# Nanobody design against an antibiotic biosynthesis monooxygenase

The target is an antibiotic biosynthesis monooxygenase from Lichenicoccus roseus.

Target sequence: MLEVAVEHKAEFLEMCRLDSVGSTTSEPGCRQFDLLTSDEAPDEVVLFEVYDDKSAFDHHLTTPHYKTFAAAVERLGVKERRVRFLNRHNL

Starting nanobody, numbered sequentially along the chain: QVQLQESGGGLVQAGGSLRLSCAASGSDFSINTMGWYRQAPGKQRELVAVILDKLTVYADSVKGRFTISRDNAKNTVYLQMDSLRPEDTAVYYCNALEFDDPIKEYWGQGTQVTVSS

Here is the predicted structure of the unmutated complex.
């Protein structure tokens, strides 16, 4: 879960979209990359990402689209409030 | 160091078109992401468009009217602005990211675009 000032949210979502499209179109190991917001918490953005394994996730961190997103996180003062790594147990 | 130089700004009537250019220069650089931002008087700087290889994103306010493109041979990014409105009046800034360690961000000096009604 990421926190962004409301005046920067529109720009931040476009940068998330660039990362999402880059991941799902050019990374075979990225299965899902969803951008989620909440009406109840207008400053929150949630990224739900699914990778084949840790190696696929480590590869994602090296990509140009991730690095573009990471630069936007820093410039816009975006805060990582919660990061969870989960294992899927349903086929 | 990377230096960015914008050009192509000016005065245009509403409904008209302009094409902005931004040339990146410097020795031994690798620019991966380029983009355009704008700042109107009394407002915060806002995203207009970003290009990374074949990937593009646009602010909602310019979708369908503005097109970002890039000529890698010239290290130049372009912004084609069609169907211009008075609300598009702003200083337009070129932006570039160099994926070095650490990632470096560069800004141009800006070019004025004025759209008259």
């Amino acid at each position: 879960m990421l926190e962004v000032a409301v005046e920067h949210k529109a720009e931040f979502l476009e940068m998330c979209r660039l990362d999402s499209v880059g991941s799902t179109t050019s990374e075979p190991g990225c299965r899902q990359f969803d951008l989620l917001t909440s009406d109840e918490a207008p400053d929150e953005v949630v990224l739900f990402e699914v990778y084949d394994d840790k190696s696929a996730f480590d590869h994602h961190l090296t990509t140009p689209h991730y690095k573009t997103f990471a630069a936007a996180v820093e410039r816009l003062g975006v805060k990582e409030r919660r990061v969870r790594f989960l294992n899927r147990h349903n086929l | 160091q990377v230096q960015l130089q914008e050009s192509g700004g000016g005065l245009v009537q509403a409904g008209g078109s302009l094409r902005l250019s931004c040339a990146a220069s410097g020795s031994d650089f690798s620019i991966n992401t380029m983009g355009w931002y704008r700042q109107a008087p009394g407002k915060q700087r806002e995203l207009v468009a970003v290009i990374l290889d074949k990937l593009t994103v646009y602010a909602d306010s310019v979708k369908g009217r503005f097109t970002i493109s890039r000529d890698n041979a010239k290290n130049t990014v372009y912004l084609q602005m069609d169907s211009l409105r008075p609300e598009d009046t702003a200083v337009y800034y070129c932006n570039a990211l160099e994926f070095d360690d650490p990632i470096k961000e560069y800004w141009g000096q800006g070019t004025q675009v004025t759209v008259s009604s």

All structures and binding effects described here are computed, not measured.

## Design 1: Thr33 to Leu

Thr33, in the binder's CDR1, lies against the target's Thr68 and hydrogen-bonds to it. With Leu in its place, the design ranks worse, so the starting nanobody remains the parent sequence.

Leucine still touches Thr68 but has no hydroxyl for the bond. The binder's Leu97 also loses contact with Thr68, suggesting that the extra bulk disturbs a close fit.

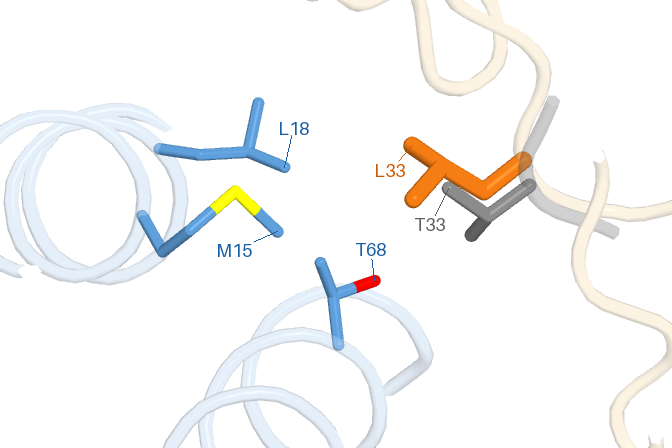
Thr33 to Leu near target Met15, Leu18 and Thr68, with the old side chain gray, the new one orange and target residues blue. These views use one predicted model apiece and draw its polar contacts as dashes; the discussion ignores those that don't recur across predictions.

## Design 2: Leu97 to Asp

In CDR3, the binder's Leu97 rests on Thr68 and Ala71 of a target helix. Substituting Asp is predicted to impair binding severely, and the change is dropped.

No reliable binding pose emerges. Burying a charge against these uncharged residues would probably be costly.

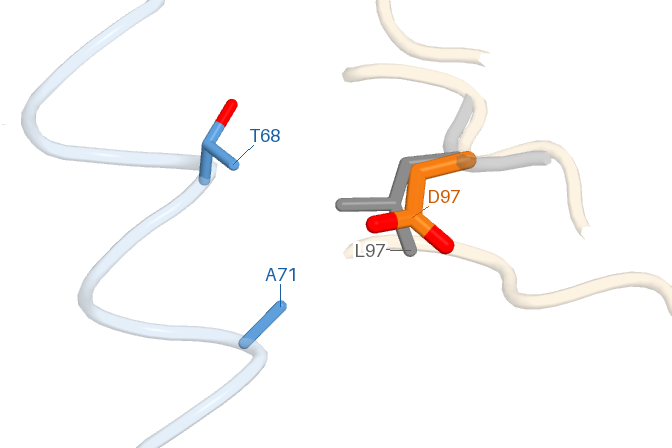
Leu97 to Asp, laid onto the parent's pose, beside target Thr68 and Ala71.

## Design 3: Leu97 to Ser

The same binder leucine, covering target Thr68 and Ala71, now becomes Ser. Predicted affinity decreases sharply, and Leu97 stays.

Again the complex cannot be modelled with confidence. Serine is neutral, so charge alone cannot explain both results; the likelier common cause is the loss of leucine's hydrophobic bulk.

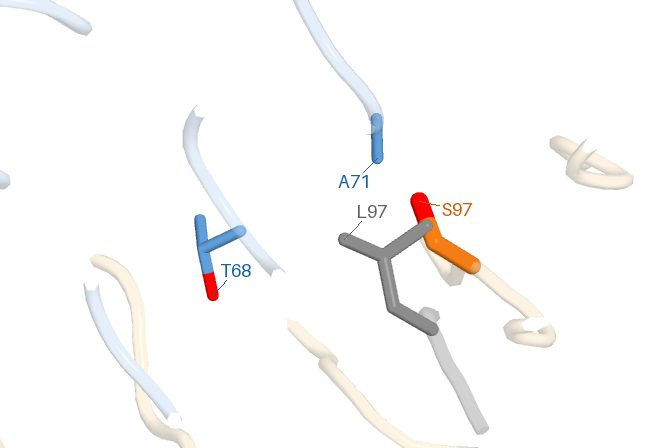
Leu97 to Ser, shown with target Thr68 and Ala71.

## Design 4: Leu55 to Ile, Leu97 to Val, Ile103 to Thr

Three binder residues change together: Leu55 in CDR2, which touches target Val21 and Gly22; Leu97, on Thr68 and Ala71; and Ile103 in CDR3, against Lys67. The combination ranks far worse and is discarded.

There is no trustworthy pose to inspect. Shortening residue 97 fits the earlier results, but none of the three substitutions can be singled out.

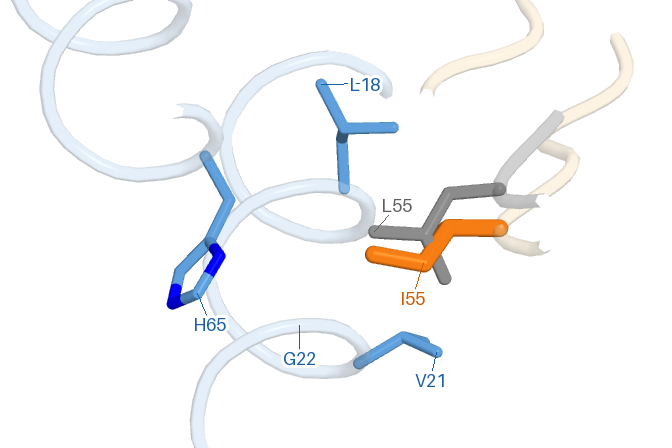
Leu55 to Ile among target Leu18, Val21, Gly22 and His65.

## Design 5: Phe99 to Tyr

The ring of the binder's Phe99, in CDR3, lies across target Pro64, Lys67 and Thr68. Adding a hydroxyl is computed to be unfavorable, so Phe is retained.

Tyrosine hydrogen-bonds to Thr68 and the Pro64 backbone, but loses the packing against Thr68, while the binder's Leu55 leaves target Gly22. The new bonds may not repay the cost of stripping water from the hydroxyl.

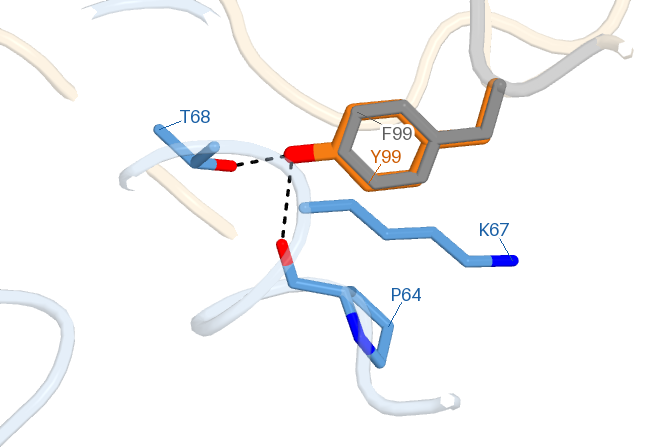
Phe99 to Tyr beside target Pro64, Lys67 and Thr68.

## Design 6: Glu105 to Trp

The binder's Glu105, in CDR3, forms a salt bridge with target Arg75. With Trp here, predicted affinity increases, and this design becomes the parent sequence.

The indole spreads over Ala71, Ala72 and Arg75. Small alanines leave room for a large ring on the helix, and covering them plausibly outweighs the lost charge pair. Elsewhere, the binder's Gln44 reaches target Glu7, while a few contacts lapse, including the salt bridge from binder Lys63 to target Glu14.

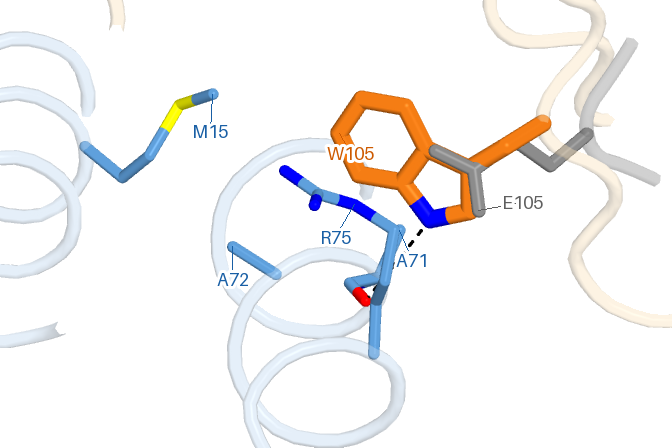
Glu105 to Trp with target Met15, Ala71, Ala72 and Arg75.

## Design 7: Lys54 to Asp

Lys54, in the binder's CDR2, has no lasting contact with the target. Reversing its charge leaves predicted affinity essentially unchanged, and the parent sequence stands.

Asp54 finds no steady partner either, which probably explains the indifference.

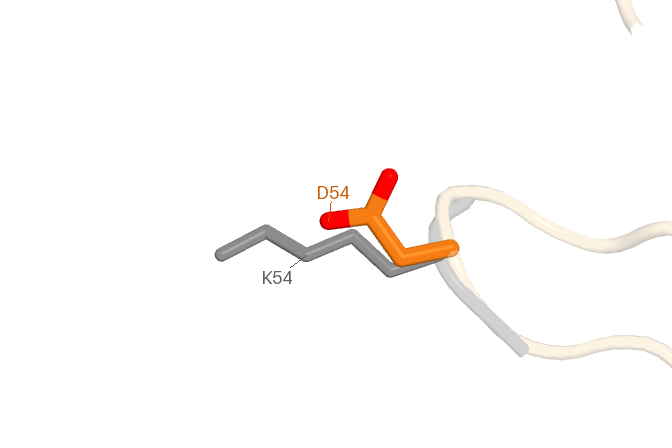
Lys54 to Asp, with no target residue near enough to draw.

## Design 8: Leu52 to Met

In the parent sequence, CDR2 residue Leu52 nestles against target Leu18, Pro64 and His65. The Met variant ranks worse and is set aside.

Methionine keeps Pro64 and His65 but misses Leu18, and the binder's Leu55 slips off target Gly22. With these neighbors, the flexible, unbranched chain seems to fill the site less well.

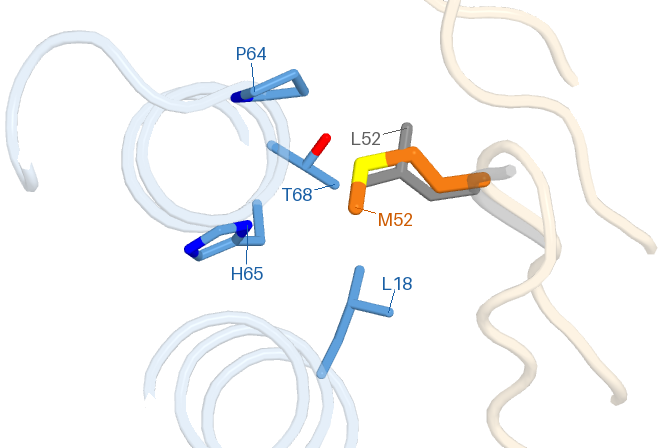
Leu52 to Met near target Leu18, Pro64, His65 and Thr68.

## Design 9: Trp105 to Gln

The binder's Trp105 covers target Ala71, Ala72 and Arg75. Replacing it with Gln is predicted to impair binding, so Trp remains.

Glutamine only grazes Arg75. Some starting contacts return, but the binder's Tyr37 loses its hold on target Glu11. Since both Glu and Gln trail Trp, the ring's broad surface, rather than removal of a charge, appears to be what helps.

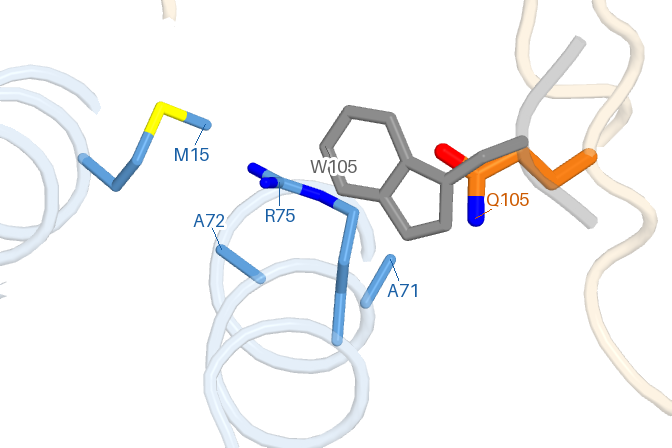
Trp105 to Gln with target Met15, Ala71, Ala72 and Arg75.

## Design 10: Tyr58 to Arg, Phe99 to Gln, Trp105 to Gln

Three binder aromatics are replaced: Tyr58 in CDR2, which brushes target Glu14; Phe99, now against Pro64 and Lys67; and Trp105, over Ala71, Ala72 and Arg75. The set is computed to be unfavorable and is not kept.

Arg58 hardly reaches Glu14, Gln99 only skims Pro64, and Gln105 has no stable contact. Lost ring packing is the likely cause, though Gln105 alone already ranks worse, leaving the share of the other two unclear.

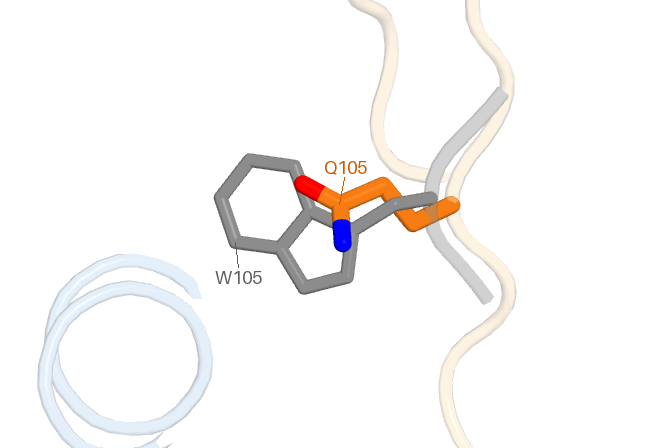
Trp105 to Gln, with the old binder laid onto the new pose and no target residue near enough to draw.

## Design 11: Ile31 to Leu

Ile31, in the binder's CDR1, makes no consistent contact with the target. The Leu variant ranks about the same and is not adopted.

Leucine also stays clear of the target, so this conservative swap probably has little to act on.

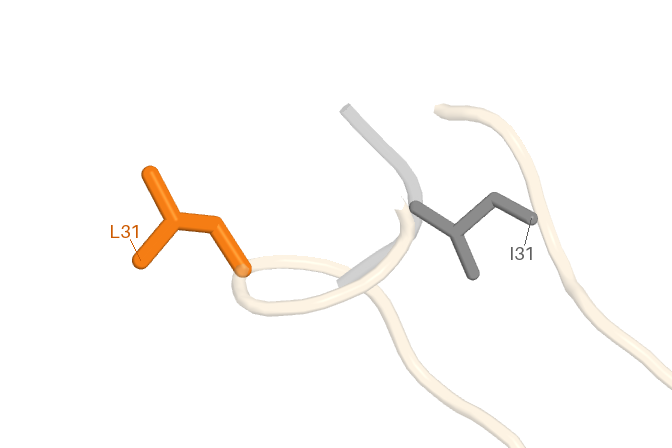
Ile31 to Leu, with the old binder laid onto the new pose and no target residue in drawing range.

## Design 12: Leu52 to Met, Lys54 to Asp, Val57 to Tyr

These substitutions all lie in the binder's CDR2. Leu52 touches target Leu18, Pro64 and His65; Lys54 has no steady partner; Val57 meets Glu14, Arg17 and Leu18. Together they are predicted to improve binding, and all three enter the parent sequence.

Tyr57 hydrogen-bonds to Glu14 while lying against Arg17 and Leu18. Met52 now spans Leu18, Pro64, His65 and Thr68, and Asp54 touches Pro64 and hydrogen-bonds to His65. Alone, Met52 is unfavorable and Asp54 neutral, so the loop may settle differently with Tyr57 present, though this design cannot apportion the gain.

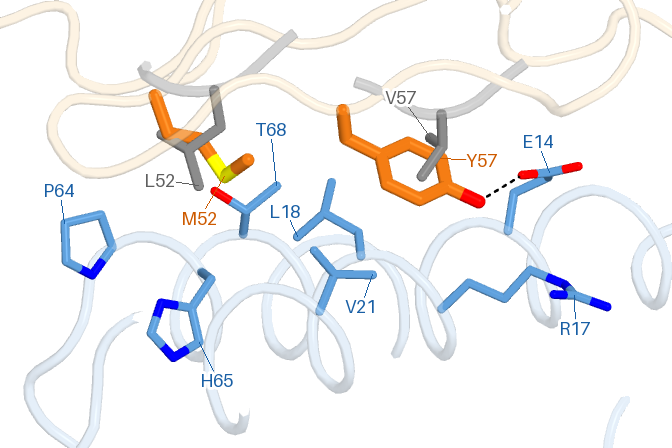
Leu52 to Met and Val57 to Tyr with target Glu14, Arg17, Leu18, Val21, Pro64, His65 and Thr68.

## Design 13: Tyr57 to Thr

The binder's Tyr57 bonds to target Glu14 and leans on Arg17 and Leu18. With Thr, predicted affinity decreases, and Tyr is kept.

Threonine preserves a hydrogen bond to Glu14 but loses Arg17 and Leu18. The binder's Asp54 also lets go of target Pro64 and His65, and Met52 leaves Thr68. A hydroxyl without the ring seems insufficient.

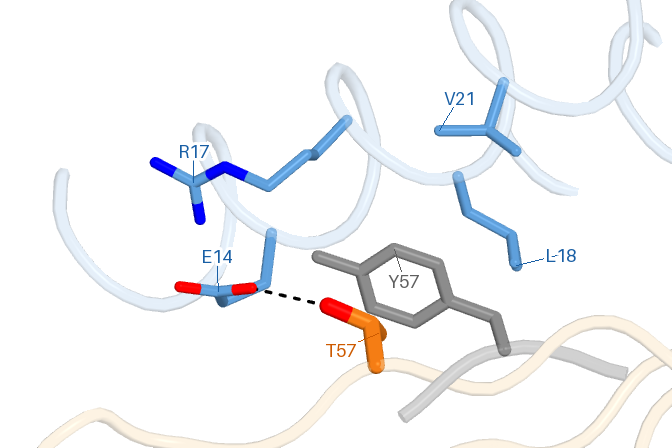
Tyr57 to Thr beside target Glu14, Arg17, Leu18 and Val21.

## Design 14: Tyr57 to Val

This substitution restores the binder's original Val in place of the tyrosine that engages target Glu14, Arg17 and Leu18. The design ranks far worse, leaving the parent sequence unchanged.

Valine touches Arg17 and Leu18 but cannot hydrogen-bond to Glu14, and binder Val50, Met52 and Asp54 each lose a contact. This reversion shows that the predicted gain in design 12 depends on Tyr57, probably because it supplies both packing and a hydroxyl.

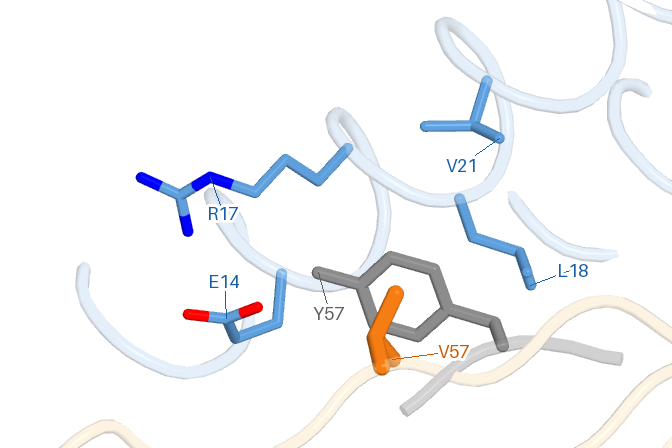
Tyr57 to Val beside target Glu14, Arg17, Leu18 and Val21.

## Design 15: Ile103 to Val

The binder's Ile103 now sits against target Ala71. Trimming it to Val has no clear effect on predicted affinity, so Ile stays.

Valine maintains the Ala71 contact, suggesting that the extra carbon contributes little.

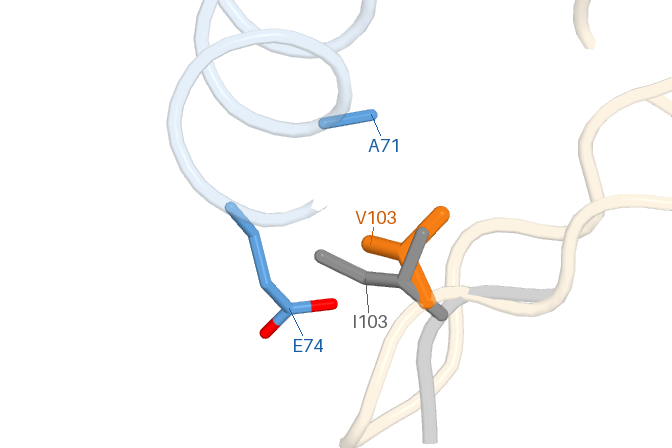
Ile103 to Val near target Ala71 and Glu74.

## Design 16: Ala59 to Val

Ala59, in the binder's CDR2, makes only glancing contact with target Glu14. Valine is computed to be favorable and is carried forward.

The larger side chain rests against Glu14, plausibly filling a gap beside its aliphatic stem. Binder Leu47 gives up its contact there, while framework residues Gln44 and Trp107 gain contacts with target Glu7 and Arg75, respectively.

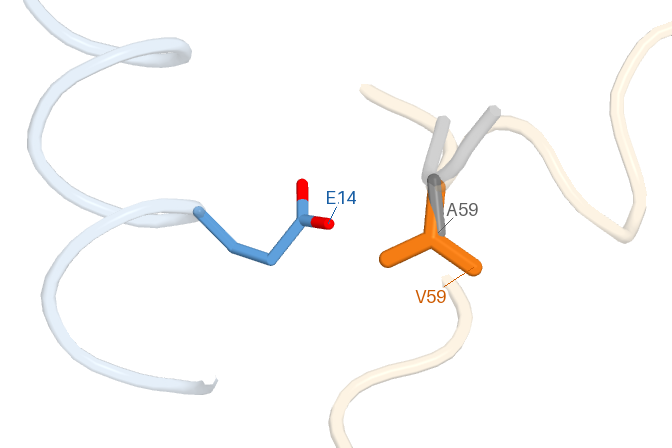
Ala59 to Val beside target Glu14.

## What the target wants from a binder

Design 16 is the best overall, ranking far better than the start with a confidently predicted interface. It carries Leu52 to Met, Lys54 to Asp, Val57 to Tyr, Ala59 to Val and Glu105 to Trp.

Final sequence: QVQLQESGGGLVQAGGSLRLSCAASGSDFSINTMGWYRQAPGKQRELVAVIMDDLTYYVDSVKGRFTISRDNAKNTVYLQMDSLRPEDTAVYYCNALEFDDPIKWYWGQGTQVTVSS

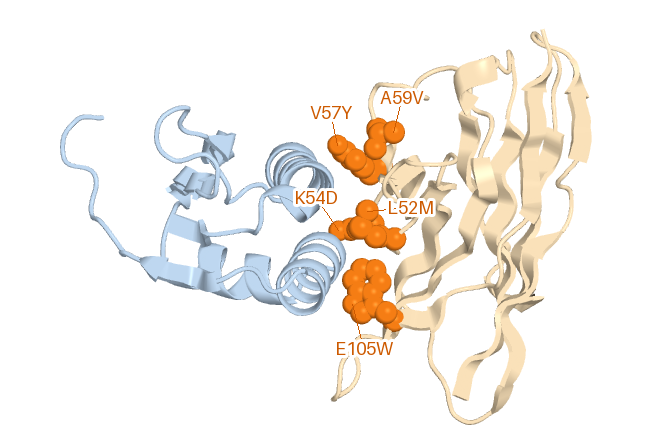
The final complex, with the target pale blue, the binder pale orange and side chains that differ from the start as orange spheres.

The predictions favor covering two largely helical stretches of the target. Along target Glu14, Arg17 and Leu18, they favor Tyr at binder position 57, combining a ring with a hydrogen bond, and Val over Ala at 59. From target Pro64 to Arg75, they favor hydrophobic bulk from CDR3: Leu97 on Thr68 and Ala71, Phe99 on Lys67 and Thr68, and Trp105 across Ala71, Ala72 and Arg75.

Polar contacts complement this packing. Binder Thr33 hydrogen-bonds to target Thr68, and framework Tyr37, never varied, bonds to target Glu11 and Arg75. Binder Met52 and Asp54 engage target Pro64 and His65, but belong to a favorable design only alongside Tyr57. Binder positions 31 and 103 tolerate the conservative swaps tried.

The predictions argue against small polar or charged residues at binder position 97, Leu at 33, Thr or Val at 57, and Glu or Gln at 105. They also discourage trading close packing for polar bonds, as with Tyr at 99.